Substitutions in a minibinder against HypA

The target is the hydrogenase maturation factor HypA from Chroococcales.

Target sequence: MHEISLMEETLTIILETAQKENAVKIHRLNMRIGAVSGVVPEALQFAFDVTTQGTIAADAQLNIELVPTLCHCTECNRKFAPIDIIYQCECGSLNNKIIQGKEIEIVSLEIS

Starting binder sequence: VVVEEVEEEAEVEEGHRYLVLRLTWDDDGNLKIKAVFVRRPGGKYRYSRRLLDFFRRIVRRRRRLQ

A model of the two together, with the target as the first chain:
């Protein structure tokens, strides 16, 4: 599953970071996840709860900021948010690029 | 510049440190470093060259495994 693999990589990074900083505990992990990133927040939370067991992150809180989708219309240059799965500008055009909503990001870590 | 705009957040509790990592996976699955800062209780964000160099090693290691 994509979310488990992503969280395993994330956990490796944050545990190594905590070790580098001589931390004894991780209290919070903040992530930004785009709405069209292909990552399901609930599945990522489940993966976090499972993969952190037995580590210094076992009692940590995962905070996920969901980043909404924003598109740039290539016809009229407006920015618009799609409604459901409909990627159509106010001008009627279907020609656009996604400029926000694909984020997969480790933002910050609280340690002690 | 690895300075990022958003520093929301919760107050840093006494005895804790906040590390701003801003590590992002791009569309090709490559890991990119956008910012590296540390904040302590009552303090400002401080740029950390040491953490940046550490994350650069992680990025290099990841590329070798791909």
């Amino acid at each position: 599953m994509h979310e488990i693999s992503l969280m395993e990589e994330t956990l490796t990074i944050i545990l190594e970071t905590a070790q580098k900083e001589n931390a004894v505990k991780i209290h919070r992990l903040n992530m930004r996840i785009g709405a069209v990133s292909g990552v399901v927040p609930e599945a990522l939370q489940f993966a976090f709860d499972v993969t952190t067991q037995g580590t210094i992150a076992a009692d940590a809180q995962l905070n996920i900021e969901l980043v909404p989708t924003l598109c740039h219309c290539t016809e009229c240059n407006r920015k618009f948010a799609p409604i459901d799965i409909i990627y159509q500008c106010e001008c009627g055009s279907l020609n656009n690029k996604i400029i926000q909503g694909k984020e997969i990001e480790i933002v910050s870590l609280e340690i002690s | 510049v690895v300075v990022e705009e958003v520093e929301e957040e919760a107050e840093v509790e006494e005895g804790h440190r906040y590390l701003v990592l801003r590590l992002t996976w791009d569309d090709d699955g490559n890991l990119k470093i956008k910012a590296v800062f540390v904040r302590r209780p009552g303090g400002k964000y401080r740029y950390s060259r040491r953490l940046l160099d550490f994350f650069r090693r992680i990025v290099r290691r990841r590329r070798r495994l791909q």

All structures and changes in binding described here are computational predictions, not measurements.

What does Glu8Ser/Arg22Gln/Arg61Glu do to the starting binder? The mutant ranks far worse. On the binder's second strand, Gln22 keeps the backbone hydrogen bonds but loses arginine's salt bridge to target Glu105. On its helix, Glu61 loses the bridge to target Glu16, while loop position 8 makes no steady contact. The lost charge pairs probably explain the drop.

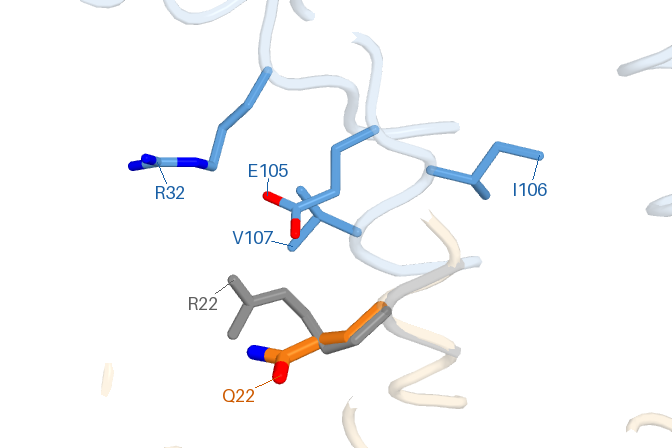
Arg22Gln, with the old side chain gray, the new one orange, and target Arg32, Glu105, Ile106 and Val107 blue. Here and below, any dashes link polar atoms that lie close in one sampled model; the text follows the consensus of the predictions, so the two can differ.

How does Arg17Leu/Leu19Ala/Thr24Arg fare? It also ranks far worse than the start. On the first strand, Leu17 cannot keep the salt bridge to target Glu21, and Ala19 loses leucine's packing against target Glu21, Leu109 and Ile111. A new bridge from Arg24 to target Glu103 apparently cannot compensate.

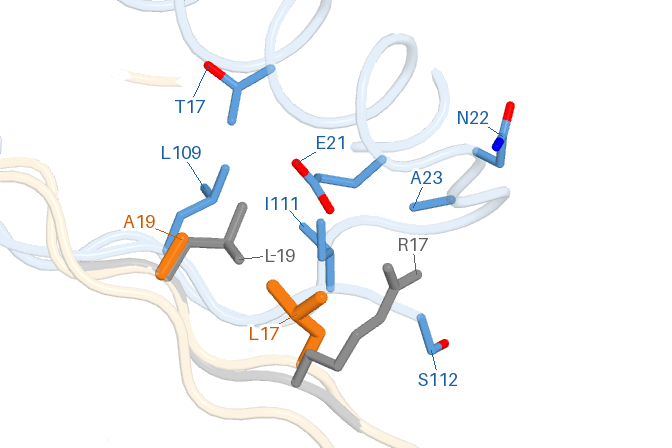
Arg17Leu/Leu19Ala beside target Glu21, Leu109 and Ile111.

Where does Glu9Gln/Glu13Asp/Arg22Met/Arg50Pro land? It ranks worse than the start. The two loop substitutions involve little contact, but Met22 gives up the bridge to target Glu105, and Pro50 gives up the one to target Glu21. Proline may also disturb the binder's helix.

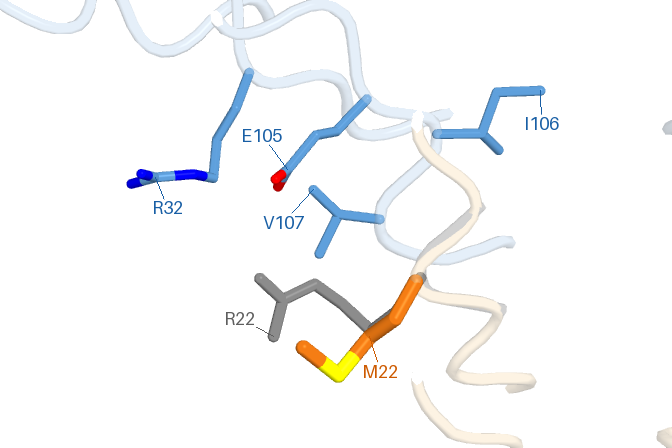
Arg22Met with target Arg32, Glu105, Ile106 and Val107.

What happens with Tyr18Phe/Leu19Met/Leu23Asn/Arg62Lys? The ranking is far worse, and the mutant cannot be placed reliably on the target, so its contacts are unknown. One possible cause is polar asparagine replacing Leu23, which lay against hydrophobic target Ile106.

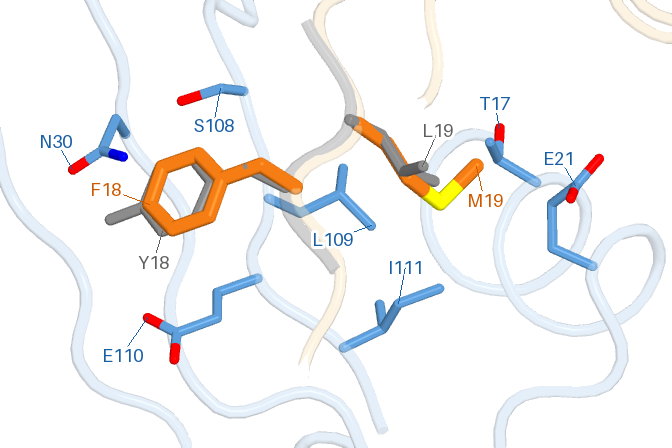
Tyr18Phe/Leu19Met with target Leu109, Glu110 and Ile111.

What does Tyr18Val do alone? It ranks better and becomes the running best. This first-strand position loses its hydrogen bond to target Arg28 but still rests against target Glu110. No new contact explains the gain, though valine's preference for strands may help.

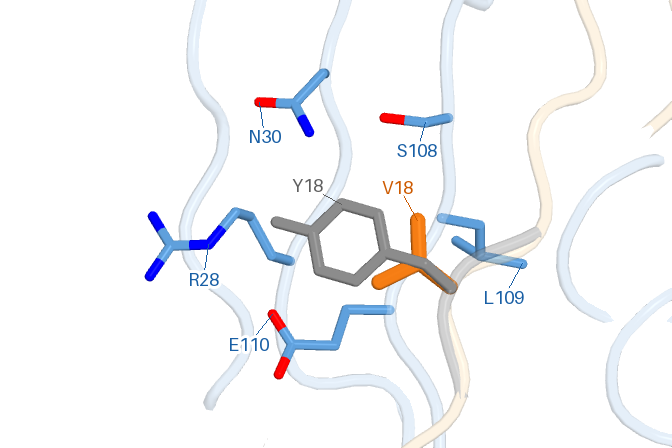
Tyr18Val near target Arg28, Ser108 and Glu110.

How does His16Arg compare, with Val18 in place? It ranks about the same and is not kept. The loop histidine hydrogen-bonds to target His27 and Glu110. Arginine keeps the first bond and forms a salt bridge with the glutamate but loses touch with target Ser112, apparently an even trade.

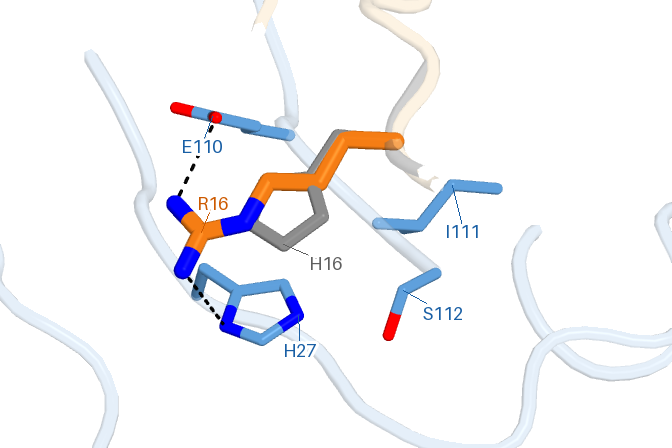
His16Arg beside target His27, Glu110 and Ser112.

What comes of Val18Leu/Leu19Lys/Lys34Met? This mutant ranks far worse than the running best. Leu18 adds contact with target Ser108, and loop residue 34 had little contact to lose. Lys19 gains a salt bridge to target Glu21 as binder Arg17 loses its own, and its side chain leaves target Leu109. A charge probably suits this partly hydrophobic site poorly.

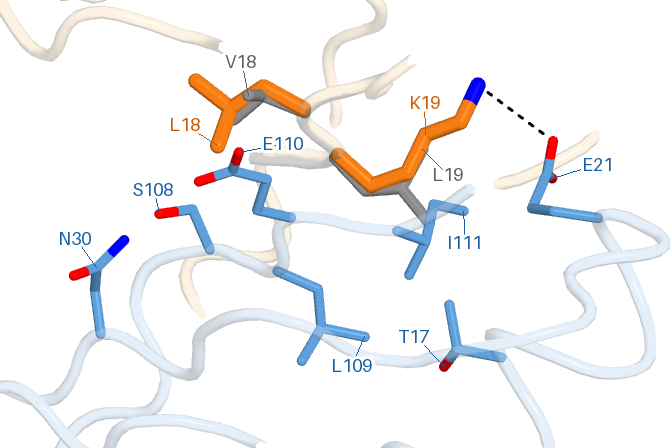
Val18Leu/Leu19Lys with target Glu21, Ser108, Leu109 and Ile111.

How does Arg17Lys/Leu21Ala/Arg22Lys/Ile58Trp rank? Far worse, although both lysines preserve the charge. Lys17 still pairs with target Glu21, but Lys22 loses the bridge to target Glu105 and the backbone bonds to target Ile106 and Val107. Ala21 no longer reaches target Ile106. Trp58 touches more of the target's helix, which seemingly cannot offset the loosened strand pairing.

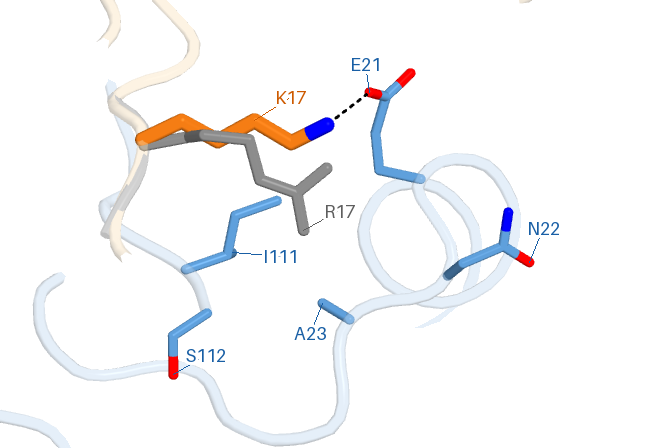
Arg17Lys near target Glu21 and Ile111.

What is the effect of Glu5Asn/Arg17Ile/Phe55Ile? The mutant ranks better, and all three substitutions carry forward. Ile17 gives up the bridge to target Glu21 but keeps its backbone bond and packing with target Ile111. Helix residue Ile55 meets target Thr17 as phenylalanine did, and loop position 5 makes no steady contact. Binder Leu21 shifts from target Ile106 to Leu109, and binder Leu23 gains target Ile13. A better hydrophobic fit is plausible, but no single substitution can be credited.

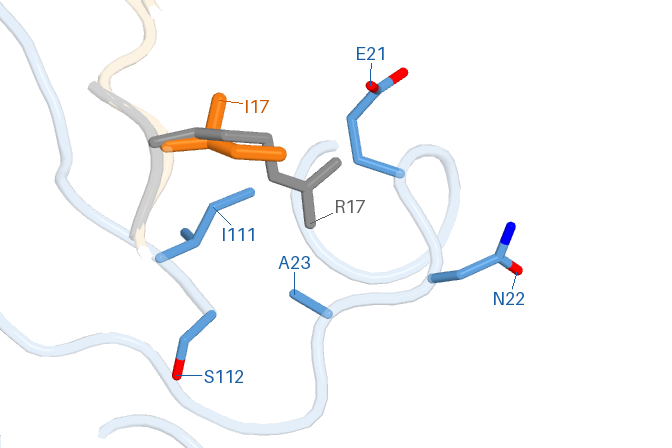
Arg17Ile near target Glu21 and Ile111.

What about Arg22Tyr/Phe54Asp/Ile55Asn? Against the new running best, it ranks far worse. Tyr22 lacks the bridge to target Glu105. Asp54 loses the ring's contact with target Glu16 and brings a negative charge near it, while Asn55 trades packing for a hydrogen bond to target Thr17. This face of the binder's helix probably prefers nonpolar side chains.

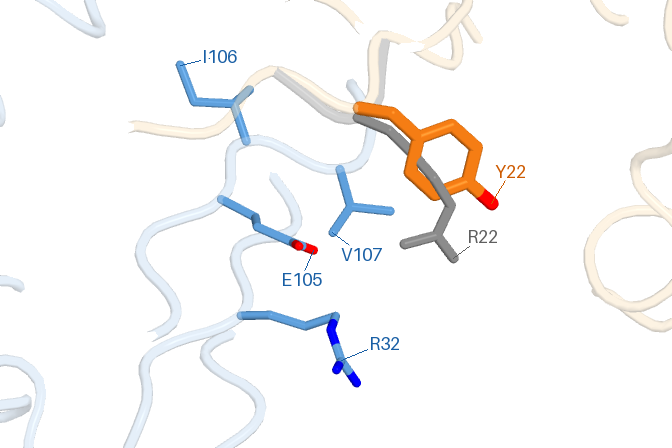
Arg22Tyr with target Arg32, Glu105, Ile106 and Val107.

How does Val3His/Leu23Ile/Lys44Arg/Arg62Leu perform? It ranks better, and all four substitutions join the running best. On the helix, Leu62 gives up a hydrogen bond to target Thr12 and lies against both that residue and target Ile13. Ile23 keeps target Ile106 but leaves Ile13. Target Glu9 gains a hydrogen bond from binder Trp25 and a salt bridge from binder Arg63. Loop positions 3 and 44 make no steady contact, so this rearrangement is the likelier source of the gain.

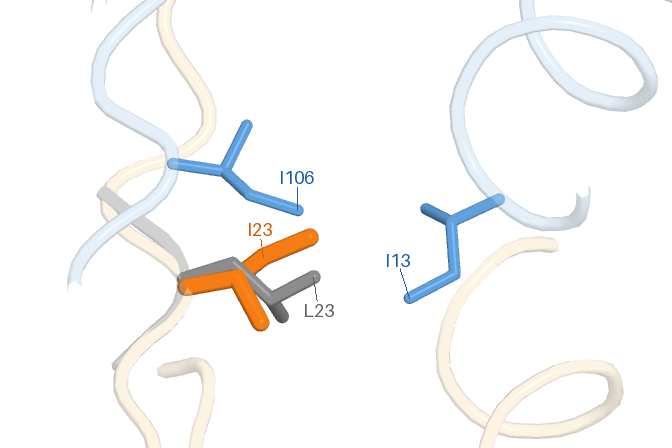
Leu23Ile beside target Ile13 and Ile106.

Where does Ile17Glu/Phe54Val/Leu62Ser/Arg63Pro stand? It ranks worse. Glu17 loses side-chain contact with target Ile111 and sits near the like charge of target Glu21. Val54 no longer reaches target Glu16, Ser62 swaps its packing for a hydrogen bond to target Glu9, and Pro63 loses the bridge to that glutamate. Any of these could contribute.

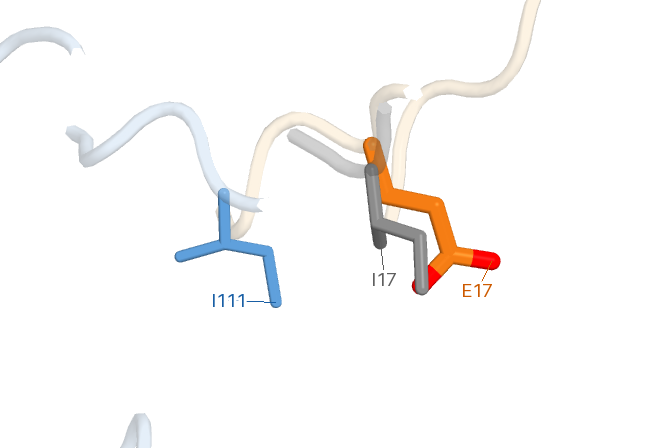
Ile17Glu next to target Ile111.

What does His16Arg/Ile17Gln/Ile23Leu/Thr24Arg change? The ranking hardly moves, so the running best stays. Arg16 bridges to target Glu110 but approaches the positive target Arg28. Gln17 adds a hydrogen bond to target Glu21, Leu23 regains target Ile13, and Arg24 touches target Glu105 as threonine did. These positions may be tolerant, or the effects may cancel.

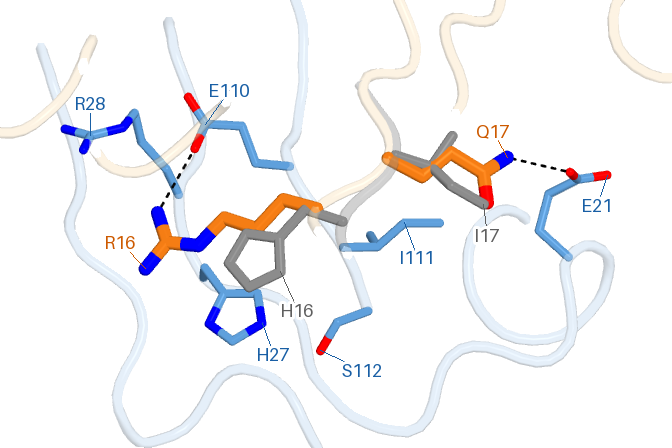
His16Arg/Ile17Gln with target Glu21, His27, Arg28, Glu110 and Ile111.

And His16Asn alone? It ranks about level with the running best and is not kept. Asparagine still touches target His27 and hydrogen-bonds to target Glu110. As with arginine, losing contact with target Ser112 seems to cost little.

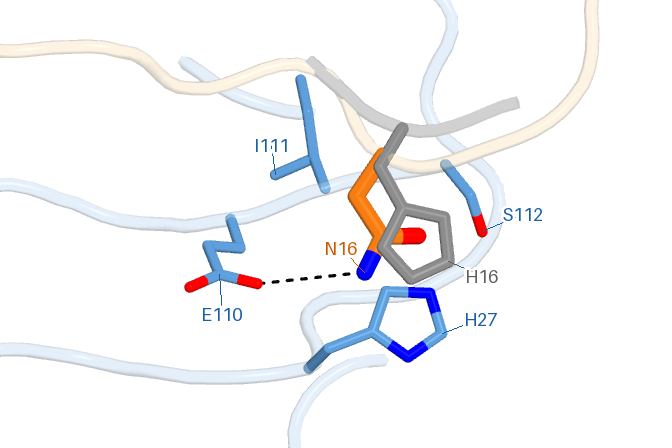
His16Asn beside target His27, Glu110 and Ser112.

What follows from Ile17Lys/Leu21Tyr/Arg50Lys/Arg63Gly? The mutant ranks worse. Lys17 bridges to target Glu21, and Tyr21, between the binder's strands, spreads over target Thr17 and Ile106 through Leu109. However, binder Arg22 loses its backbone bond to target Val107, and Lys50 and Gly63 lose their bridges to target Glu21 and Glu9. The added contacts apparently do not repay these losses.

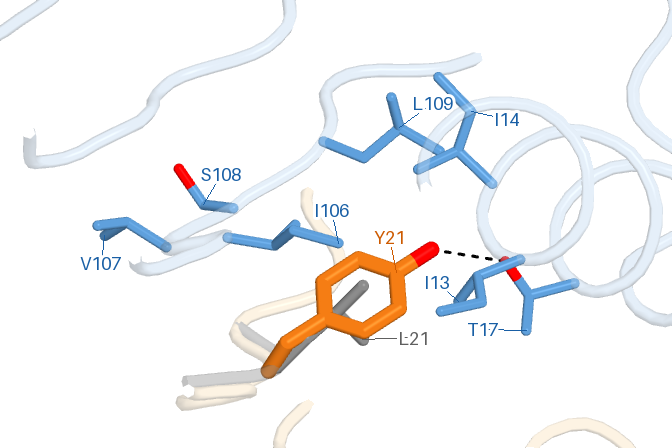
Leu21Tyr with target Thr17, Ile106, Val107 and Leu109.

How does Val20Ala/Arg22Phe/Ile58Val/Leu65Ala turn out? It ranks far worse, with no dependable predicted arrangement on the target. Val20 and Leu65 had little or no contact, so likelier causes are removing the charge that paired with target Glu105 and shortening Ile58, which lay against target Ile13 and Glu16.

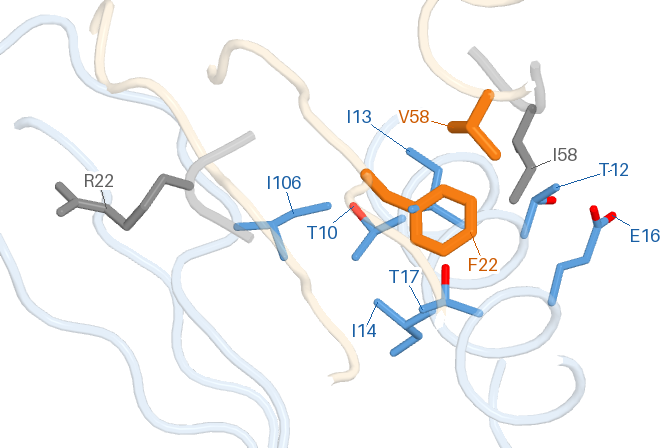
Arg22Phe/Ile58Val laid onto the earlier design's pose, with target Ile13, Glu16 and Ile106.

What results from Glu13Gln/Leu21Lys/Leu51Ile? The ranking is far worse. Gln13 removes a like charge near target Glu110, and Ile51 keeps the helix's contact with target Glu21. Lys21 lies against hydrophobic target Ile106 and Leu109, while binder Arg22 loses its backbone bonds to the target. The lysine may be disrupting the strand pairing, though it is not tested alone.

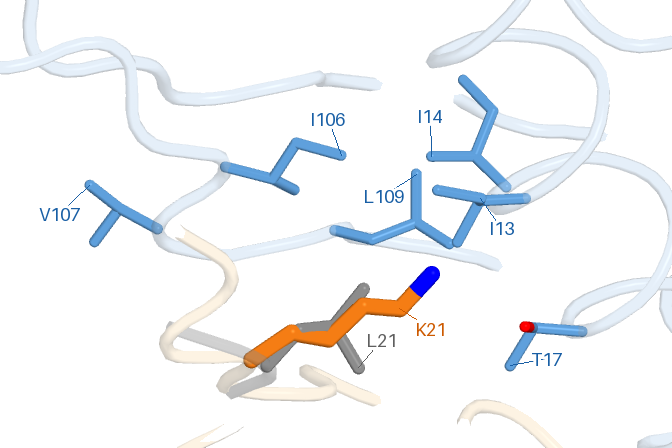
Leu21Lys among target Ile106, Val107 and Leu109.

The best design overall carries Val3His/Glu5Asn/Arg17Ile/Tyr18Val/Leu23Ile/Lys44Arg/Phe55Ile/Arg62Leu. It ranks far better than the start, and its interface is predicted with confidence.

Final binder sequence: VVHENVEEEAEVEEGHIVLVLRITWDDDGNLKIKAVFVRRPGGRYRYSRRLLDFIRRIVRRLRRLQ

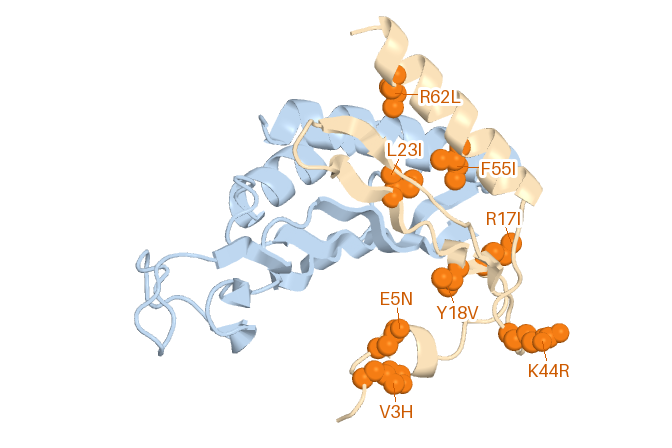
The final complex, with the target pale blue, the binder pale orange, and side chains that differ from the start as orange spheres.

What does HypA want from a binder? The predictions favor backbone pairing between binder residues 17 to 25 and the target strand from Ile104 to Ile111, supported by hydrophobic binder Ile17, Leu19, Leu21, Ile23 and Trp25. Valine is favored over tyrosine at binder position 18, the only gain traced to one substitution, while position 16 accepts histidine, arginine or asparagine. Binder Arg22 pairs with target Glu105, and every mutant replacing it ranks worse, though always alongside other substitutions.

On the binder's helix, the predictions favor a nonpolar face of Leu51, Phe54, Ile55, Ile58 and Leu62, bordered by Arg50, Arg61 and Arg63, which pair with target Glu21, Glu16 and Glu9 respectively. Judging from combined substitutions, they disfavor small or charged side chains at binder positions 19 and 21, polar ones at 54 and 55, and new contacts gained at the expense of backbone pairing.